# Designing a minibinder against CpaE

This site on the pilus assembly protein CpaE mixes exposed strand backbone, greasy side chains and polar groups. A binder has to cover that surface while making up for the hydrogen bonds to water that it displaces.

Target sequence: MSEISRATAERLHAAGLVWRPEPGDRFVVRTDTDADDVFTVSDMVVERHDHPTGTILGFNGTTEWALDSVRLEDALWLPREDQLRELLGGAFRSLARSTTGLYQVLVEVPGRPEQVFDGDDAAEAYAQALLSLVRAATG

Starting 76-residue minibinder: SPYYLYYNERDLPHVRAAGEHMLEIVERRGLATPEIRRRYDELIRAIDEDPGNYMRISRAYNELFRAVMDALERAQ

Predicted complex (target, then binder):
């Protein structure tokens, strides 16, 4: 599975890309300068249930495992390729692969000429296109 | 600020152990149904075959958990 680089994700965040987390979304911790571990937003049940026939531990069935948590502002979203494509919305026109192997995303917004954005893979190309759109919307 | 629970692949041994524990509970009580066994089997397959597929693994885990809780509730 291809992910955009942390650097590209940082640029999207700085440009004002808003993340609304859903289970399965991937992220890195912004304040952890020494680690590049990628984490996944979880919806696994993690709660204790006291039952008349005994105690059931709903956070994975053991007493010794609990998921960690992170504040939204401490997380840097790594959007998937499909999420990046969806965020382009009606501006998206095409994805093509050049004869040299570059991925090229064509976008068009009303009132502006079409633009082409390149990447070493499709996710990066989508991300470059999205970065341009987000910057234009905040500028 | 909202907080979000998170997981990574280092947690997979714990997810597997949780599934095994849930099955042990219901087997000890004579409550292991064919549905519970199917959901347990899918959790194990998801972990073994598809360790990077969070959505498959989390669905299998949560469905097993619900089936086990339903069986325990009915036995009260």
């Amino acid at each position: 599975m291809s992910e955009i680089s942390r650097a590209t994700a940082e640029r999207l965040h700085a440009a004002g890309l808003v993340w609304r987390p859903e289970p399965g979304d991937r992220f890195v911790v912004r304040t952890d300068t020494d680690a590049d571990d990628v984490f996944t937003v979880s919806d696994m049940v993690v709660e204790r249930h006291d039952h008349p026939t005994g105690t059931i531990l709903g956070f994975n069935g053991t007493t010794e495992w609990a998921l960690d948590s992170v504040r939204l502002e401490d997380a840097l979203w790594l959007p998937r390729e499909d999420q990046l494509r969806e965020l382009l919305g009606g501006a998206f026109r095409s994805l093509a692969r050049s004869t040299t192997g570059l991925y090229q995303v064509l976008v068009e917004v009303p009132g502006r000429p079409e633009q082409v954005f390149d990447g070493d893979d499709a996710a990066e190309a989508y991300a470059q296109a999205l970065l341009s759109l987000v910057r234009a919307a905040t500028g | 600020s909202p907080y979000y629970l998170y997981y990574n692949e280092r947690d997979l041994p714990h997810v597997r152990a949780a599934g095994e524990h849930m099955l042990e509970i219901v087997e000890r009580r004579g409550l292991a149904t064919p549905e519970i066994r199917r959901r347990y089997d899918e959790l194990i397959r998801a972990i073994d075959e598809d360790p990077g597929n969070y959505m498959r693994i989390s669905r299998a885990y949560n469905e097993l958990f619900r089936a086990v809780m339903d069986a325990l509730e009915r036995a009260q």

All structures and binding outcomes here are computed predictions, not laboratory measurements. Each trial edits the running best, initially the starting design. Residues belong to the binder unless marked as the target's.

## Trial 1: Y61Q

Y61, in helix 3, lies against target M44 and V45 and hydrogen-bonds to the latter's backbone. Would glutamine be worth keeping?

Result: No, predicted binding declines sharply. No reliable pose emerges, suggesting that the ring's packing matters.

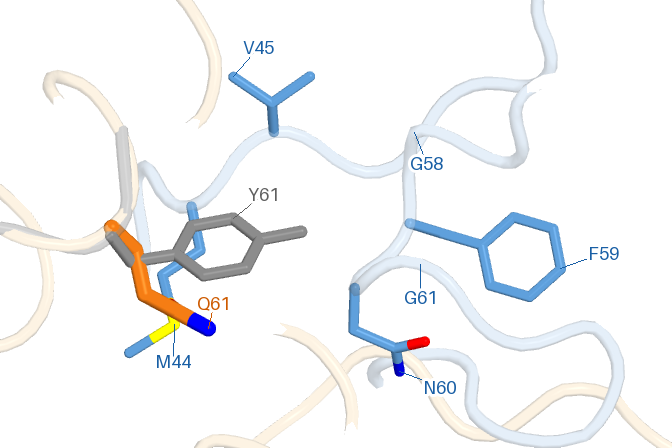
Y61Q overlaid on the earlier pose, with the old side chain gray, the new one orange, and target residues including M44 and V45 blue. In every panel, a dashed line is a polar contact in that particular model; some don't hold up in repeat predictions, and the text doesn't count them.

## Trial 2: G19E

G19, in helix 1, has no lasting target contact. Would glutamate give a firmer hold?

Result: No, the predicted hold is far weaker, with no dependable pose. Contacts do not explain this, though a charged side chain may lack room.

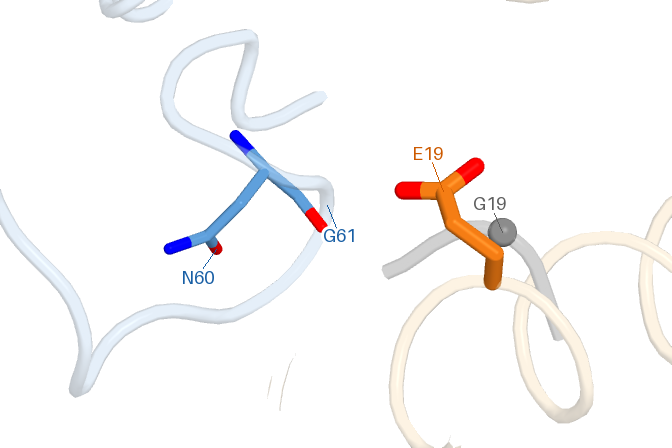
G19E overlaid near target N60 and G61.

## Trial 3: R10E + D11L

In helix 1, R10 forms a salt bridge with target D37, and D11 hydrogen-bonds to target W65. Tighter or looser after both edits?

Result: Looser, as predicted by the model, with placement uncertain. Charge repulsion or the lost hydrogen bond could be responsible.

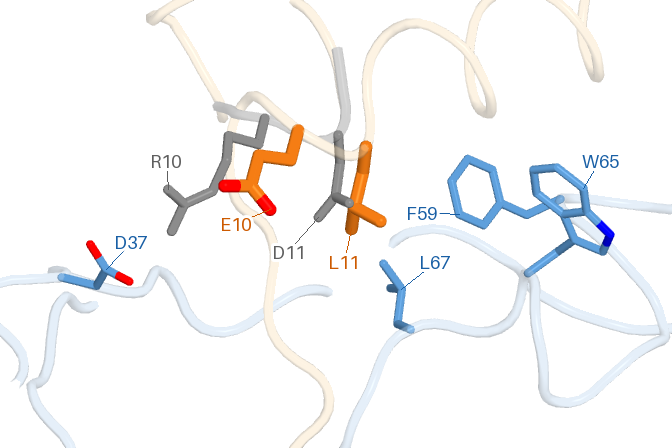
R10E + D11L with target D37 and W65.

## Trial 4: Y61R

Y61 rests its ring on target M44 and V45. What happens to affinity with arginine?

Result: Predicted affinity falls, and the pose is unresolved. A charged group probably suits this greasy patch poorly.

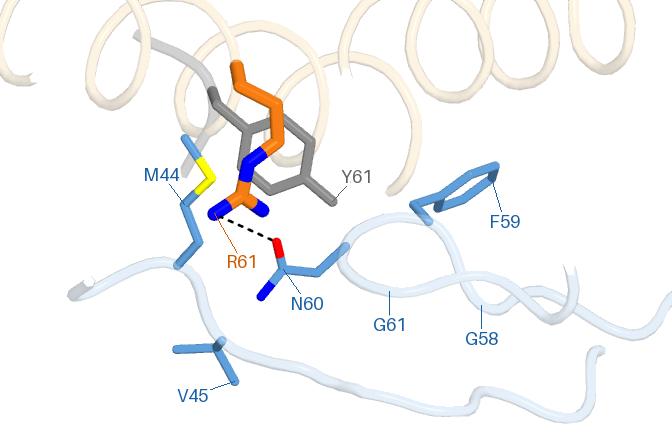
Y61R with target M44, V45 and F59.

## Trial 5: Y54A + Y61E

Both helix 3 tyrosines touch target M44. Y54 also meets target P23, G24 and T40 and hydrogen-bonds to target S42 and D43. Are the replacements worth adopting?

Result: No, predicted binding declines steeply, leaving no credible pose. Losing two rings likely strips away packing, but their shares cannot be separated.

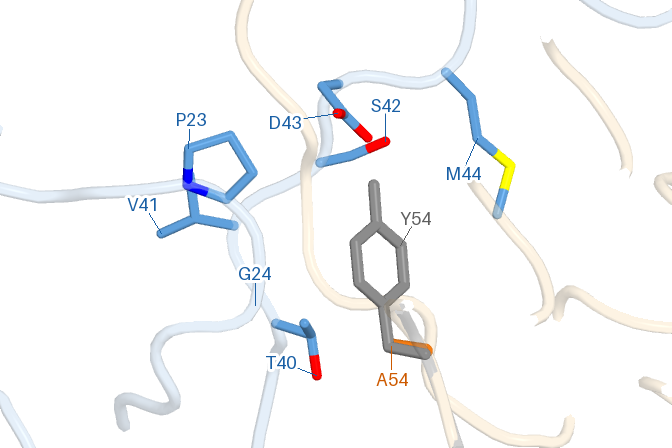
Y54A overlaid near target T40, S42 and M44.

## Trial 6: Y7F

Y7, in the binder's strand, pairs its backbone with target T40 and touches target M44. Would phenylalanine hold more firmly?

Result: No, the predicted hold is about as firm. F7 keeps the pairing and contacts target T40, S42 and M44, so the hydroxyl seems dispensable. Y7 stays.

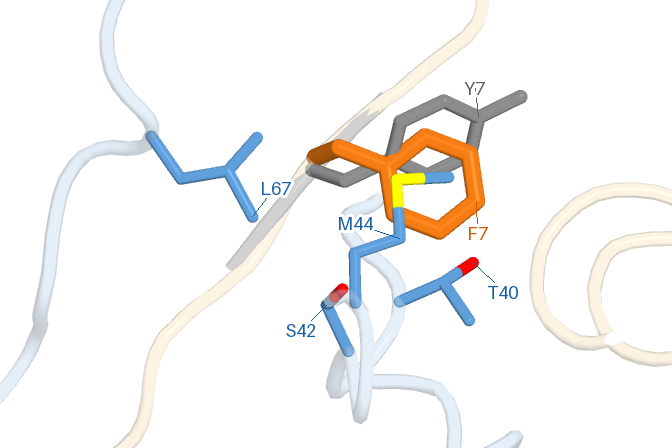
Y7F with target T40, S42 and M44.

## Trial 7: M69D

M69, in helix 3, leans on target H49 and I56. Tighter or looser with aspartate?

Result: Tighter in the prediction, and M69D enters the running best. D69 hydrogen-bonds to target H49 and H51. A carboxylate probably complements these histidines better than methionine does.

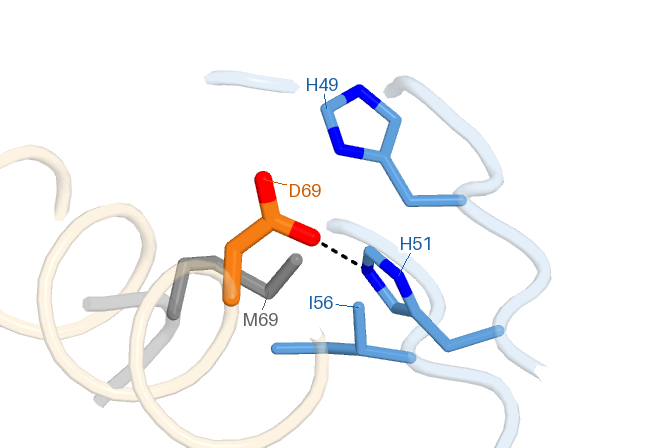
M69D with target H49, H51 and I56.

## Trial 8: Y6K + R29N

Strand residue Y6 contacts target F27, F39, D68, S69 and V70. R29, in helix 1, hydrogen-bonds to the backbone of target T53. How does affinity respond to both edits?

Result: Predicted affinity rises, and both carry forward. N29 keeps that bond, while K6 retains target F27, F39 and D68. Lysine may offer carbons to the rings and charge to the aspartate, but neither edit is tested alone.

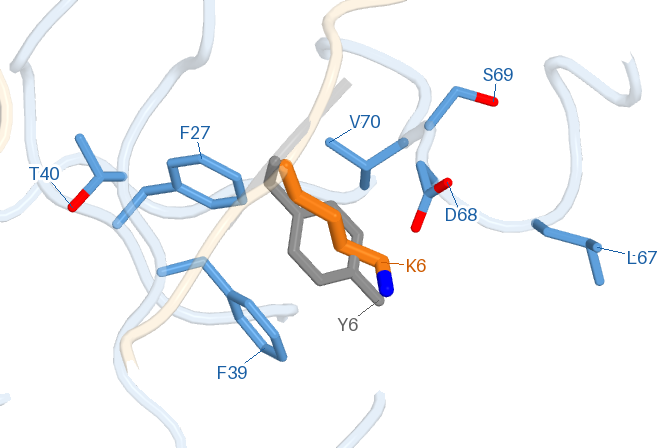
Y6K with target F27, F39 and D68.

## Trial 9: Y54D

Y54 covers target G24, T40 and M44 and hydrogen-bonds to target S42 and D43. Would aspartate be worth keeping?

Result: No, predicted binding declines greatly, without a trustworthy pose. Aspartate likely sacrifices packing and repels target D43.

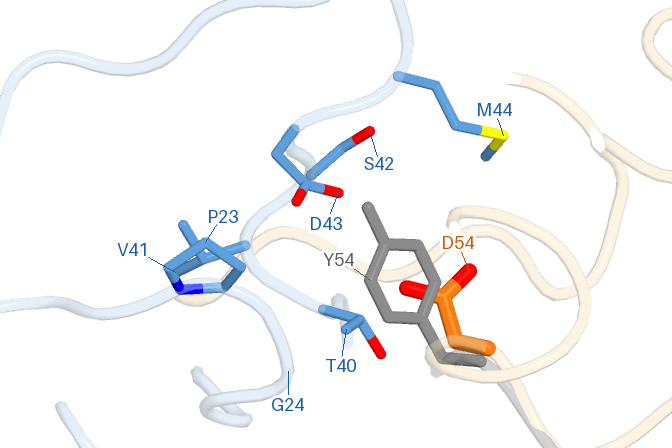
Y54D overlaid near target S42, D43 and M44.

## Trial 10: K6N + H14Y

K6 lies against target F27, F39 and D68, while H14, in helix 1, grazes target F59. Would these edits strengthen the grip?

Result: No, the predicted grip is much weaker. N6 keeps those neighbours and adds a hydrogen bond to the backbone of target S69, while Y14 brushes target T62. These contacts leave the loss unexplained.

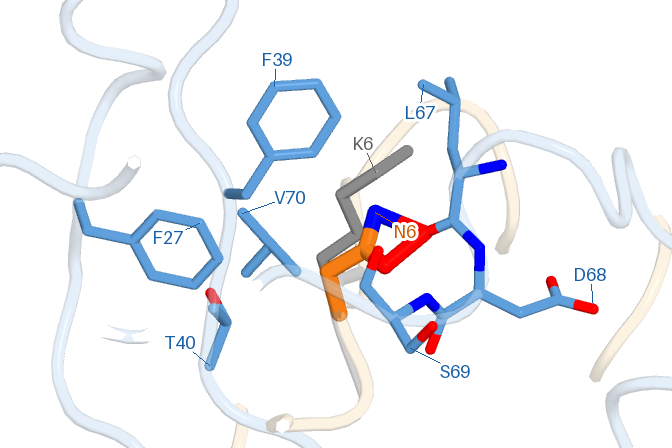
K6N with target F27, F39 and S69.

## Trial 11: Y61F + D69E

Y61 now touches target M44 and F59, hydrogen-bonding to the latter's backbone. D69 bonds to target H49 and H51. Tighter or looser after both edits?

Result: Neither, really, in the prediction, so neither is kept. F61 preserves the packing without the bond, and E69 bonds only to target H49. A ring and an acid apparently suffice.

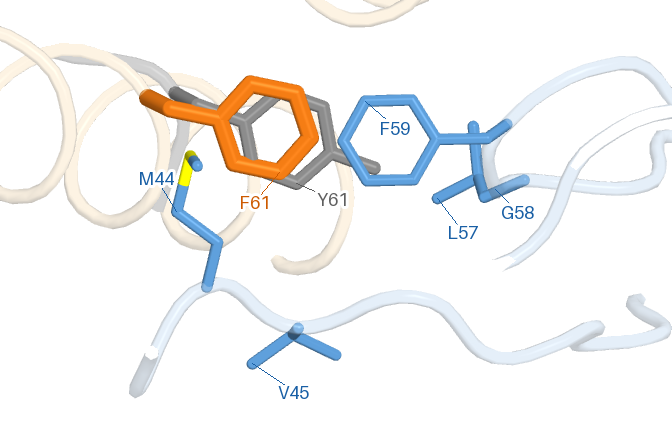
Y61F with target M44 and F59.

## Trial 12: R10T + Y54F

R10 pairs with target D37, and Y54 hydrogen-bonds to target S42 and D43. What happens to affinity when both change?

Result: Predicted affinity holds steady, and the running best stands. Those polar links vanish, but F54 still covers target G24, T40, S42 and M44, suggesting that packing matters more.

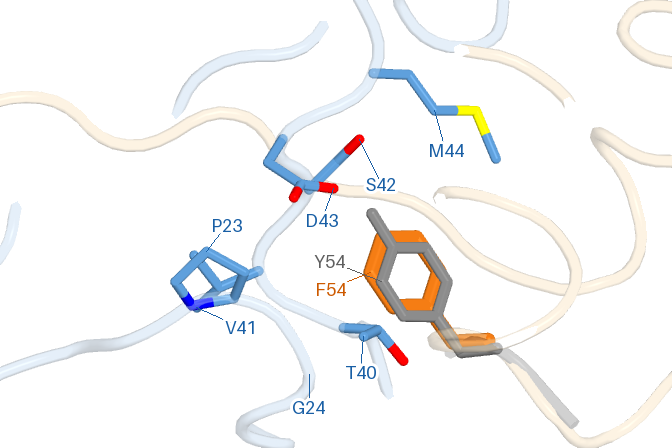
Y54F with target G24, T40, S42 and M44.

## Trial 13: Y54H

Y54 spreads over target G24, T40, S42 and M44. Is histidine worth adopting?

Result: No, predicted binding declines sharply. H54 reaches only target T40, so its smaller, more polar ring seems a poor substitute.

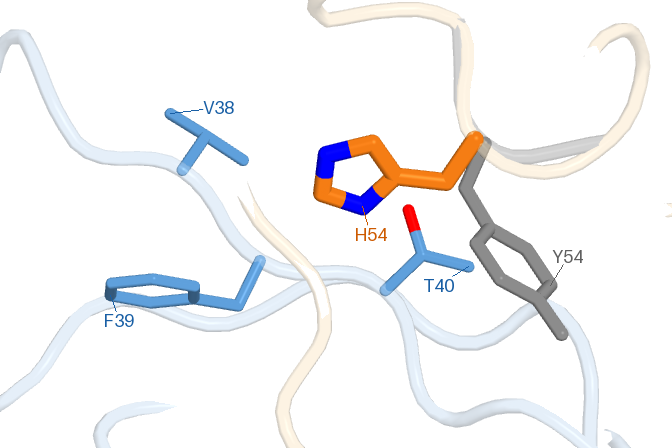
Y54H near target V38, F39 and T40, with the old binder overlaid on the new pose.

## Trial 14: N8V

N8, in the loop after the strand, touches target F39. Would valine hold more firmly?

Result: No, the predicted hold is far weaker. The pose shifts, with V8 pairing its backbone with target T40, previously Y7's partner, and Y3 pairing with target L72. Valine favors strands and may promote a poorer alignment.

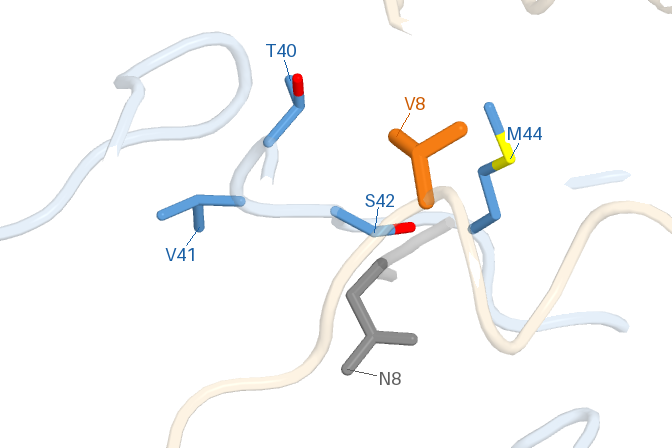
N8V near target T40, S42 and M44, with the old binder overlaid on the new pose.

## Trial 15: Y7R + D11P

Y7 contacts target T40, M44 and F59. D11 touches target F59 and sits near the like charge of target D68. Tighter or looser after both edits?

Result: Far looser in the prediction, with no settled pose. Arginine may spoil the packing, or proline may distort helix 1.

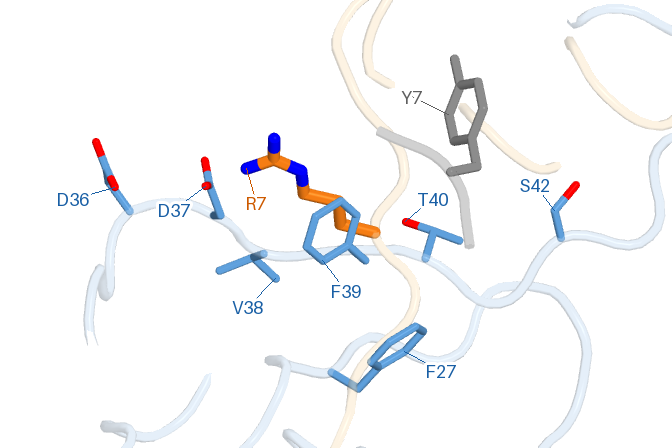
Y7R overlaid near target F39, T40 and S42.

## Trial 16: L31I

Loop residue L31 only skims target T53. What does isoleucine do to affinity?

Result: Predicted affinity holds steady, and L31 stays. I31 makes no persistent contact, consistent with a peripheral position.

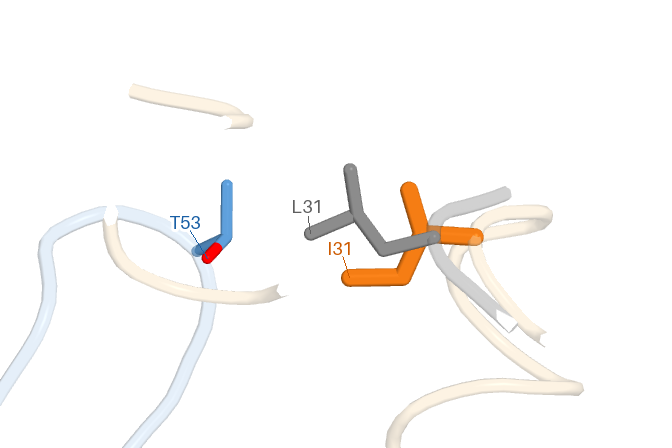
L31I with target T53.

## Trial 17: K6M

K6 meets target F27 and F39 and pairs its backbone with target D68. Would methionine be worth keeping?

Result: Yes, predicted binding improves, and M6 joins the running best. It retains those contacts and adds target S69 and V70. A flexible, uncharged chain probably fits this largely greasy pocket better.

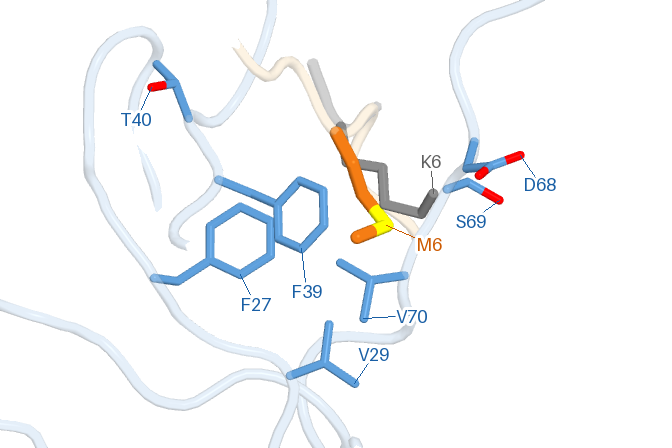
K6M with target F27, F39 and V70.

## Trial 18: Y7G

Y7 rests against target T40 and M44. Would glycine give a firmer grip?

Result: No, the predicted grip is much weaker, and placement is unreliable. Glycine removes the ring and likely loosens the strand.

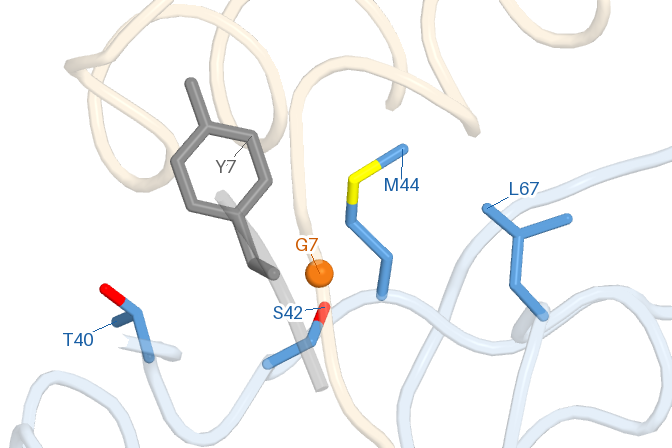
Y7G with target T40, S42 and M44.

## Trial 19: Q76T

Q76, at the binder's C-terminus, touches target P52. Tighter or looser with threonine?

Result: Neither, really, in the prediction, so Q76 stays. T76 makes the same contact, suggesting a tolerant position.

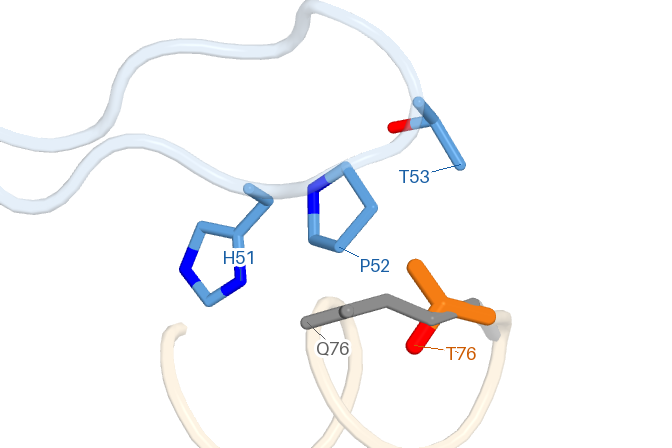
Q76T with target H51, P52 and T53.

## What this target wants

The overall best carries Y6M + R29N + M69D. It is predicted to bind far better than the start, with a confidently modelled interface.

Final sequence: SPYYLMYNERDLPHVRAAGEHMLEIVERNGLATPEIRRRYDELIRAIDEDPGNYMRISRAYNELFRAVDDALERAQ

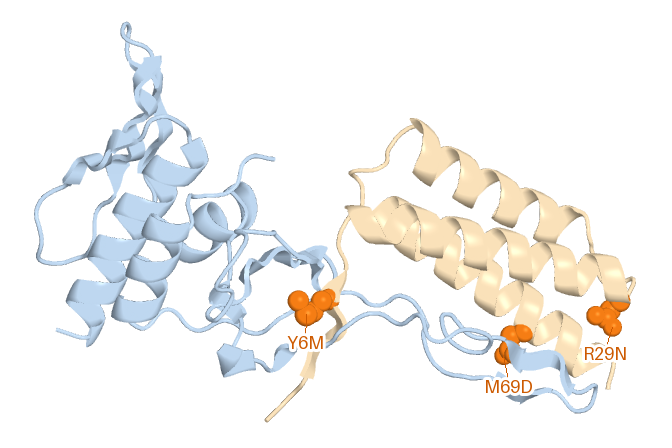
The final complex, with the target pale blue, the binder pale orange and side chains that differ from the start as orange spheres.

The predictions favor a binder strand that pairs its backbone with target T40 and S42 on one side and target D68 and V70 on the other. Within it, they favor methionine at position 6, against target F27, F39 and V70.

Around target M44, they favor tyrosine or phenylalanine at positions 7, 54 and 61, where rings appear to matter more than hydroxyls. Position 69 does best with an acid facing target H49 and H51. N29 is retained, though its own contribution is unknown.

The predictions argue against replacing those three rings with small, polar or charged residues, including histidine at 54. They also disfavor glutamate at 19 and valine at 8, which shifts the modelled strand pairing.